# Designing a minibinder against a Lentzea AMIN-like domain

The target is an AMIN-like domain-containing protein from Lentzea, and the sequence used here may represent just one domain of it. The binding site is a surface of β-strands and adjoining loops, where aromatic side chains lie among charged ones.

Target sequence: MKRFAAALIAVGTALSVVPQAAAAEYAELTNVRTGRHATFDRVVFDLTGGQPQDSASVVAQPENCGSGKPISAPGVEFLEVRLTPADAHGYTGSRNFTTPDLANVRSVVFTCDFEADLSIAIGLGRANAGYRAFFLTSPPRYVVDIDH

Starting binder, a helical miniprotein of 63 residues: MTEADKERLARAARDAAAILNGEAPASSPEFRRRTRETLLSLRKKYPNEPDFDDIEEILEQLQ

This is the structural model for those sequences.
């Protein structure tokens, strides 16, 4: 009688803790403010809730995200910002307005407020303007600066 | 504001936004310090300039 003990090679499953990327948090837009500064125009999007993901791109023509129809507003090009997840359901201001007191910004136009996609186009009087966009937290707000 | 100081401000504002957004070239402690020091210097020189709206929160985050 030969007893062979089978050596069970336990292949340990290494539990990799994949660092979870910081999740975008739902925000609601409550106000839009604008101001002329010495070297840039500022557009501020006041928020409640958490911090969403942001993106920005330049487009020639803003379009309604639902209908695909072009939206008429002053600007030679438009900086379109997108906040996801976000909405403007509690926002009571104008969704298409002009900014005659600003040096480069000509208009602010909502392009999407649907299924947690919020997008807003900023009409510019100059092509190829430098810009910056960033969040501040006290209070929560998304700030967009457009160079003159 | 002088044209030279407007150029300093435009650069510092770009650098501050890069830091706040966590952009890799702008994450060094020295880059943060220089950016913060530039904004402080300009704010001191132009204390009533509206370009420094929100500056206190920005400066806090550059520490």
């Amino acid at each position: 009688m030969k007893r062979f003990a089978a050596a069970l090679i336990a292949v340990g499953t290494a539990l990799s803790v994949v660092p979870q990327a910081a999740a975008a948090e739902y925000a609601e837009l409550t106000n839009v403010r604008t101001g002329r500064h010495a070297t840039f125009d500022r557009v501020v999007f006041d928020l409640t809730g958490g911090q969403p993901q942001d993106s920005a791109s330049v487009v020639a023509q803003p379009e309604n995200c639902g209908s695909g129809k072009p939206i008429s507003a002053p600007g030679v090009e438009f900086l379109e910002v997108r906040l996801t997840p976000a909405d403007a359901h509690g926002y009571t201001g104008s969704r298409n307005f002009t900014t005659p007191d600003l040096a480069n910004v000509r208009s602010v136009v909502f392009t999407c407020d649907f299924e947690a996609d919020l997008s807003i186009a900023i009409g510019l009087g100059r092509a190829n303007a430098g810009y910056r966009a960033f969040f501040l937290t006290s209070p929560p707000r998304y700030v967009v600066d457009i160079d003159h | 504001m002088t044209e030279a100081d407007k150029e300093r401000l435009a650069r510092a504002a770009r650098d501050a936004a890069a830091i706040l957004n966590g952009e890799a070239p702008a994450s060094s402690p020295e880059f943060r310090r220089r950016t913060r020091e530039t904004l402080l210097s300009l704010r001191k020189k132009y204390p009533n300039e509206p370009d420094f709206d929100d500056i206190e929160e920005i400066l806090e985050q550059l520490q």

All structures and binding changes described here come from a computational model that scores predicted interfaces, and none is measured.

At the start, the binder's helix 1 lies across target T39, R132, A133 and F134. A binder loop meets target H37, A38, R42, L136 and R141, while helix 3 reaches target F134, L136, T137, S138 and R141. Each candidate is made from the running best and compared with it. Replacements always refer to binder residues.

## The flanks of the site

The first candidate carries Q61R, in helix 3, where the glutamine only grazes target L136 and T137. Predicted binding is greatly reduced. The model cannot place this binder with confidence, so there are no new contacts to interpret, and the glutamine's faint contacts do not explain such a large loss. The starting design remains the running best.

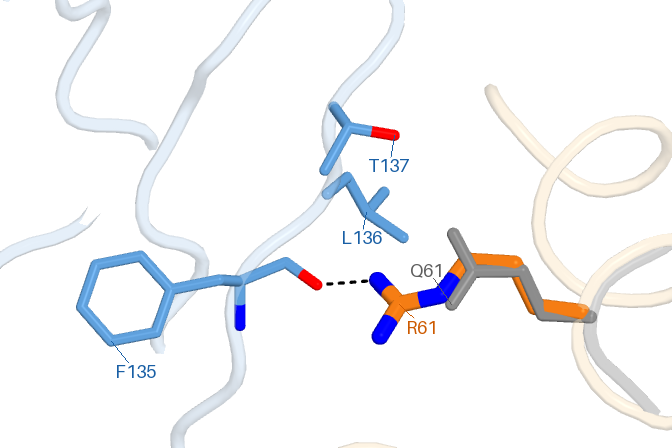
Q61R is shown near target F135, L136 and T137, with the old side chain in gray, the new one in orange and the target's residues in blue. Throughout, dashed lines are the polar contacts of just the one model drawn; the text goes by what most predictions agree on, which may be fewer bonds.

L9F changes a helix 1 leucine that has no consistent contact with the target. The replacement is predicted to be helpful, and it is carried forward. The new ring brushes target F40 and R132. Nearby, binder R14 trades its packing on target R132 for a salt bridge with target D147, and binder N21 settles against target F134, although binder D51 and E57 give up some contact. The larger side chain may adjust how the whole helix sits.

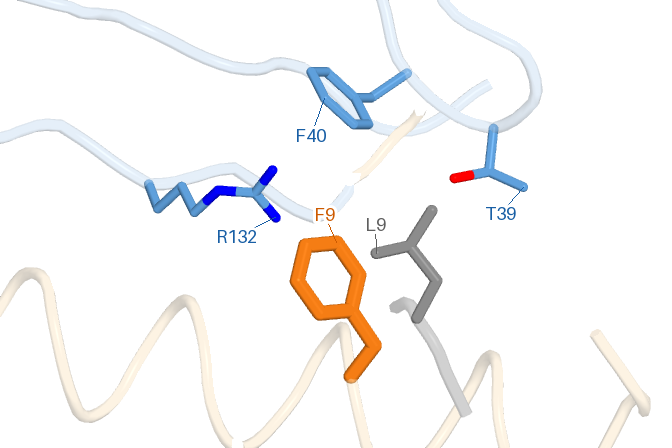
L9F is shown with target T39, F40 and R132.

Next comes A10S, at a neighboring alanine that also makes no lasting target contact. Predicted affinity is higher, so the serine joins F9 in the running best. It lightly touches target R132 and D147, while binder D51 gains packing on target T39. A small hydroxyl group plausibly suits this charged patch, adding polarity with little bulk.

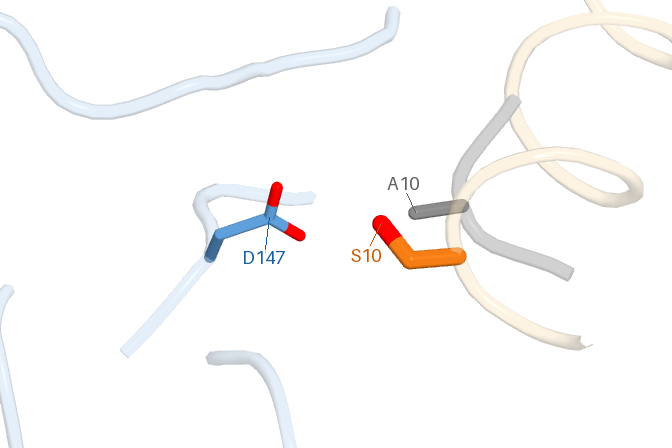
A10S is shown beside target D147.

## The strand surface and its neighboring loops

Binder A17 rests against target R132 and F134, and the candidate A17F puts an aromatic ring in its place. By the score, it is far inferior to the running best, and no reliable complex emerges. An alanine that already touches the target implies a narrow gap, so the ring probably has too little room.

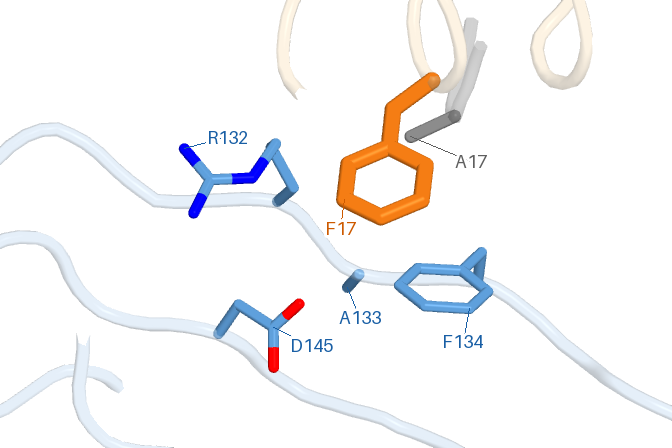
A17F is shown with target R132, A133, F134 and D145.

N21D/D53Y/E57R changes polar residues across the interface. Binder N21 hydrogen-bonds to the backbone of target A133, and binder D53 engages target H37 and R42. Binder E57 forms a salt bridge with target R141, packs against target L136 and S138, and hydrogen-bonds to the T137–S138 loop. The combination is predicted to be very harmful, leaving the binder without a trustworthy placement. Removing acids near target arginines, and reversing the charge of one, is a plausible cause, but the replacements cannot be judged separately.

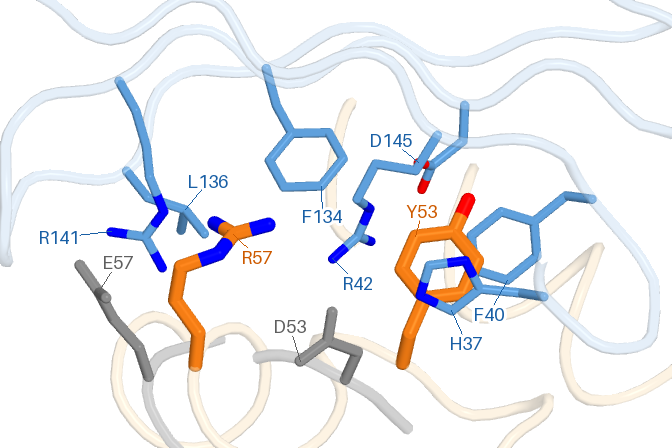
E57R and D53Y, with the variant laid onto the earlier design's pose, are shown with target H37, F40, R42, F134, L136, R141 and D145.

A13G/R14K/L20Y lies entirely in helix 1. Binder A13 sits against target R132, binder R14 pairs with target D147, and binder L20 leans on target F134. Predicted affinity is much lower, and the model again finds no convincing arrangement. Glycine can destabilize a helix, lysine has a different hydrogen-bonding geometry from arginine, and tyrosine is bulkier than leucine. Any of these could contribute.

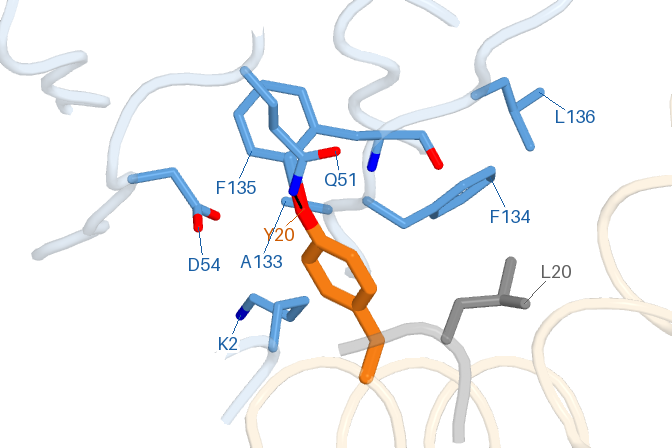
L20Y is shown with target K2, Q51, D54, A133, F134, F135 and L136.

In the running best, binder F9 now lies against target F40, and F9T exchanges it for threonine. Predicted binding is sharply reduced, with no dependable bound structure. Threonine is probably too short to reach the target's ring, and its β-branched shape is less suited to a helix. F9 stays.

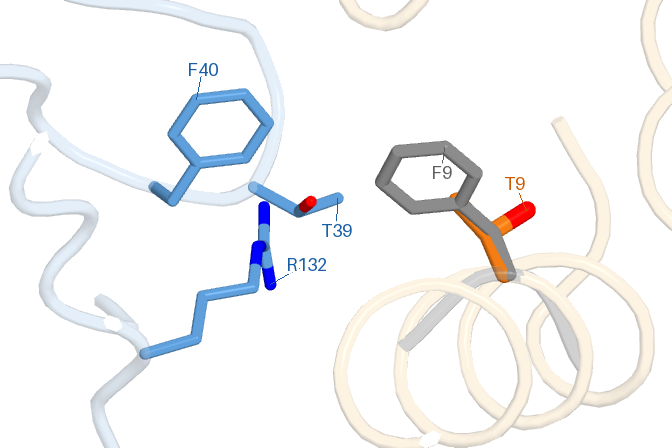
F9T, with the variant laid onto the earlier design's pose, is shown with target T39, F40 and R132.

## The acidic loop and helix 3

E57H alters only the glutamate that links target R141 with the target's L136–S138 stretch. This candidate is far inferior by the score, and its position on the target is uncertain. Histidine lacks a negative charge and has a rigid ring, so it is unlikely to reproduce the salt bridge and the loop hydrogen bonds.

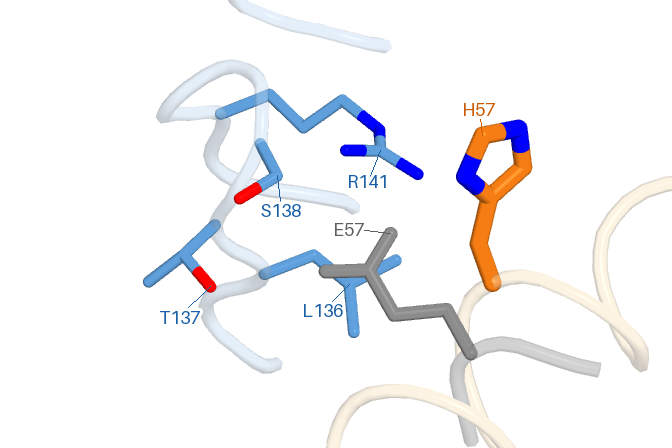
E57H is shown with target L136, T137, S138 and R141.

Binder D51 hydrogen-bonds to the backbone of target A38 and T39 and to the T39 side chain, while nestling against target A38, T39 and F40. D51N keeps its size but removes its charge. The replacement is predicted to be strongly harmful. The asparagine retains the hydrogen bonds and the F40 contact, but packing on A38 and T39 disappears, as does the hydrogen bond from binder D53 to target H37. These changes look modest for such a loss, which suggests that the charge itself matters, perhaps because a carboxylate is a stronger hydrogen-bond acceptor than an amide.

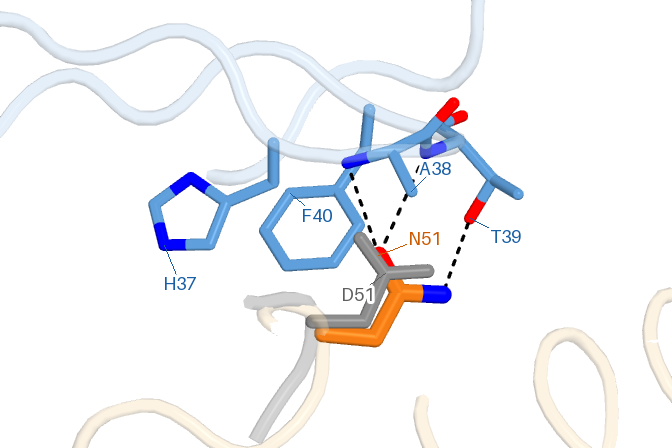
D51N is shown with target H37, A38, T39 and F40.

E57D returns to the glutamate that contacts target L136, T137, S138 and R141, keeping the charge on a shorter side chain. Predicted affinity is lower, though the drop is smaller than with histidine. The aspartate keeps the R141 salt bridge and L136 packing but loses the contacts with T137 and S138. Binder Q61 picks up hydrogen bonds to the target backbone, apparently without making up the difference. Both charge and reach seem to matter here, and E57 is retained.

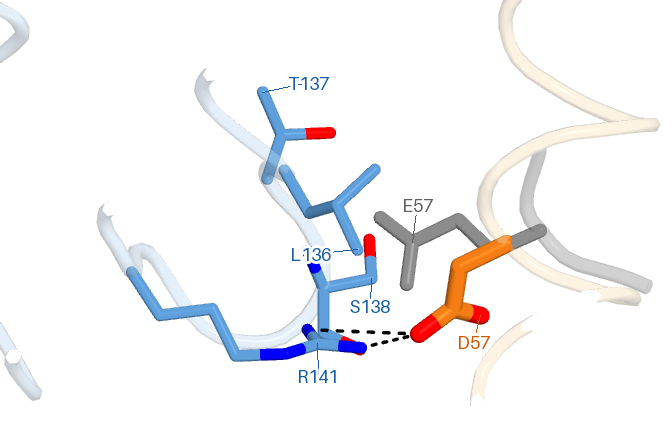
E57D is shown with target L136, T137, S138 and R141.

## The aromatic patch under helix 1

A13M lengthens the binder side chain that rests on target R132. Predicted binding is improved, and the running best now carries L9F/A10S/A13M. The methionine touches the same arginine, so no new partner explains the gain. Its flexible, nonpolar chain may simply cover more of the arginine's hydrocarbon stem.

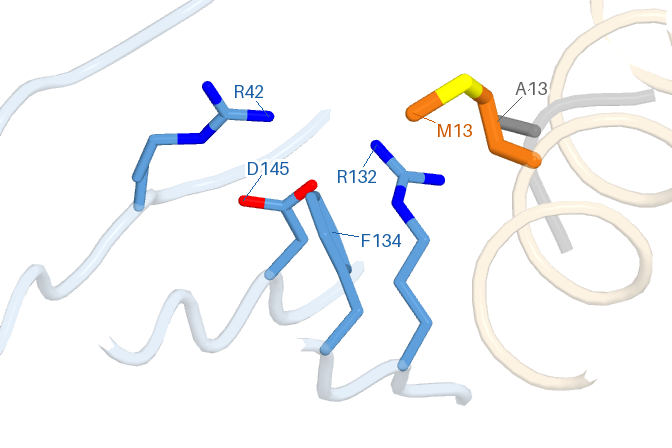
A13M is shown with target R42, R132, F134 and D145.

F9Y adds a hydroxyl to the binder ring that meets target F40. The result is much lower predicted affinity. The tyrosine still contacts F40, and some contacts appear elsewhere, including binder M13 on target F134. However, binder N21 loses hydrogen bonds to target D54 and the F135 backbone, and binder D51 loses its bond to the target T39 backbone. The hydroxyl may be hard to accommodate without shifting the binder, so phenylalanine remains.

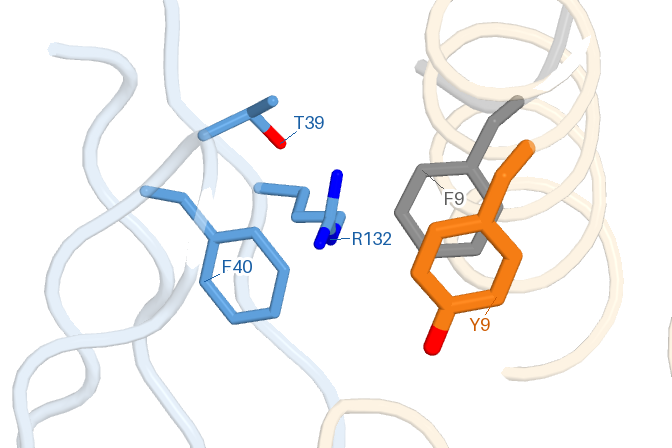
F9Y is shown with target T39, F40 and R132.

## The rim of the interface

E56D shortens a helix 3 glutamate that makes no regular contact with the target. It is predicted to be harmless, scoring about level with the running best, and is not carried forward. The aspartate also stays clear of the target, although binder M13 gains contact with target F134. The same shortening is costly at neighboring position 57, presumably because that side chain has partners to reach.

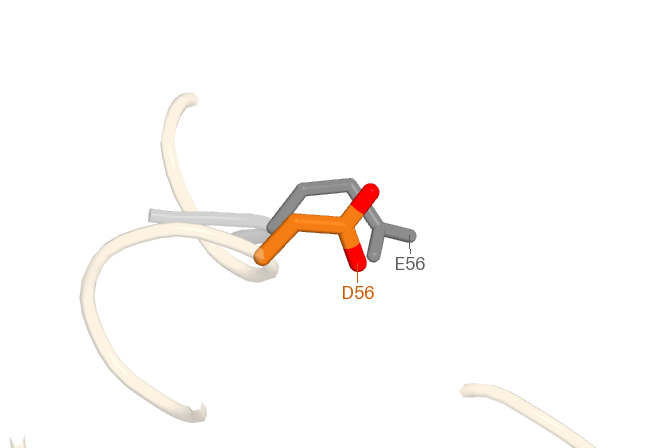
E56D is shown with no target residue close enough to be drawn.

Binder Q61 by now hydrogen-bonds to target T137, and Q61Y replaces it with an aromatic residue. Predicted binding is heavily reduced. The tyrosine finds no stable partner, binder N21 loses its bonds to target D54 and F135, and binder D51 no longer packs on target T39. A rigid ring may fit this edge poorly and disturb distant contacts.

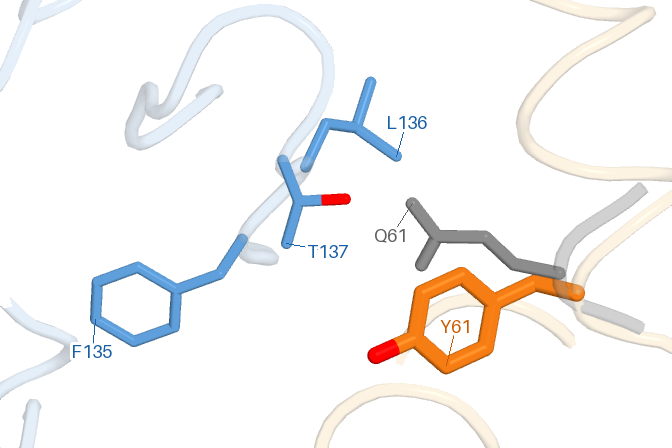
Q61Y is shown with target F135, L136 and T137.

A17Q places a flexible, polar side chain where the binder's alanine lies against target F134. The candidate proves far inferior by the score and yields no credible complex. Since both an aromatic and a polar replacement fare badly here, limited space is the simplest inference.

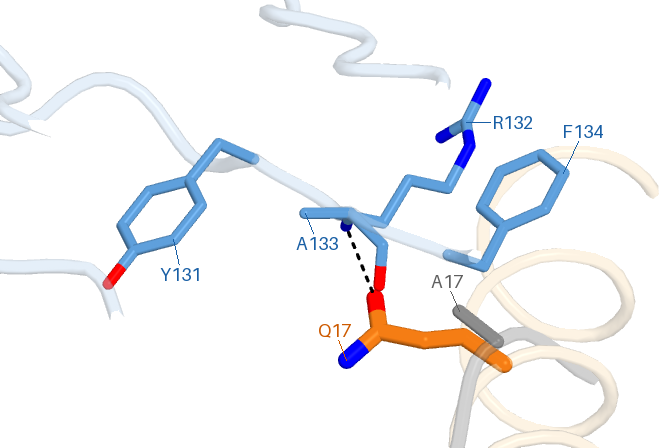
A17Q is shown with target Y131, R132, A133 and F134.

E49K reverses the charge of a binder loop residue that just skims target A38. This replacement is predicted to be harmful, and it is set aside. The lysine makes no persistent target contact. Binder E57 gains a hydrogen bond to target T137, but binder Q61 loses its own, binder N21 releases target D54, and binder D53 loses its salt bridge with target R42. A positive charge may unsettle an acidic loop that faces target arginines.

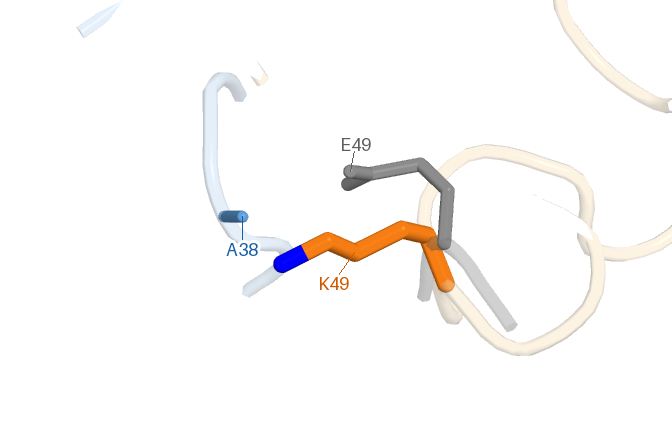
E49K is shown near target A38.

E49S/D53E/Q61R combines changes in the loop and helix 3. Binder E49 skims target A38, binder D53 engages target H37 and R42, and binder Q61 hydrogen-bonds to target T137. This candidate is superior by the score and becomes the running best. S49 still grazes A38, E53 preserves the aspartate's interactions, and R61 bonds to the backbone of target F135. Binder P50 gains packing on target A38 and binder E57 bonds to target T137, while binder N21 lets go of target D54 and F135. No single replacement can take the credit. Q61R alone is predicted to be very harmful in the starting design, so its effect apparently depends on the surrounding sequence.

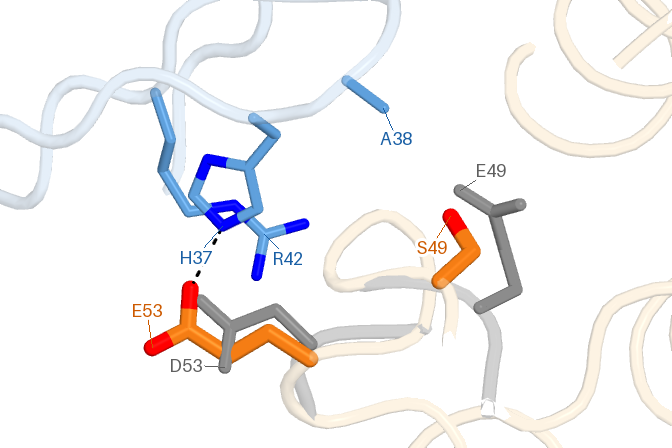
D53E and E49S are shown with target H37, A38 and R42.

## The resulting complex

The best design overall carries L9F/A10S/A13M/E49S/D53E/Q61R. Its predicted binding is greatly improved over the start, and its interface is modelled with confidence.

Final sequence: MTEADKERFSRAMRDAAAILNGEAPASSPEFRRRTRETLLSLRKKYPNSPDFEDIEEILERLQ

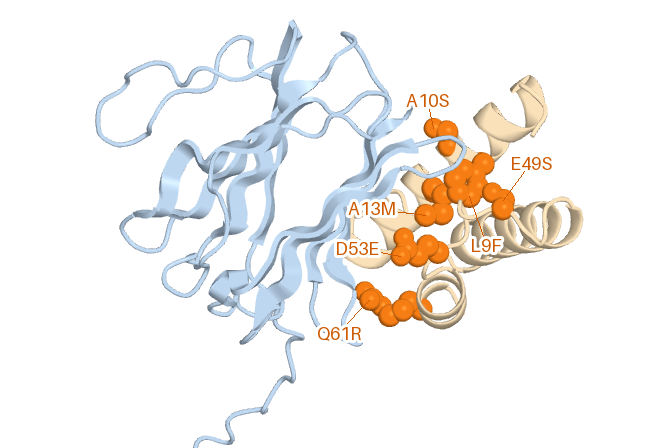
The whole final complex is shown with the target in pale blue, the binder in pale orange and the side chains that differ from the start as orange spheres.

## What this target wants from a binder

Along helix 1, the predictions favor nonpolar side chains of well-matched size: F9 against target F40, M13 on target R132, and a small A17 against target F134. Binder L20 and I58 also cover F134. Polar contacts border this patch, with binder S10 and R14 bonding to target D147 and binder N21 to the target A133 backbone.

In the loop and helix 3, the predictions favor acids. Binder D51 holds target A38 and T39, binder E53 and D54 pair with target R42, and binder D54 and E57 pair with target R141. Position 57 does best with the full length of glutamate, which also reaches target T137 and S138. Position 56 tolerates either acid, and arginine at 61 is supported only in the final combination.

The predictions argue against larger side chains at binder position 17, threonine or tyrosine at 9, removing the charge at 51 or 57, lysine at 49 and tyrosine at 61.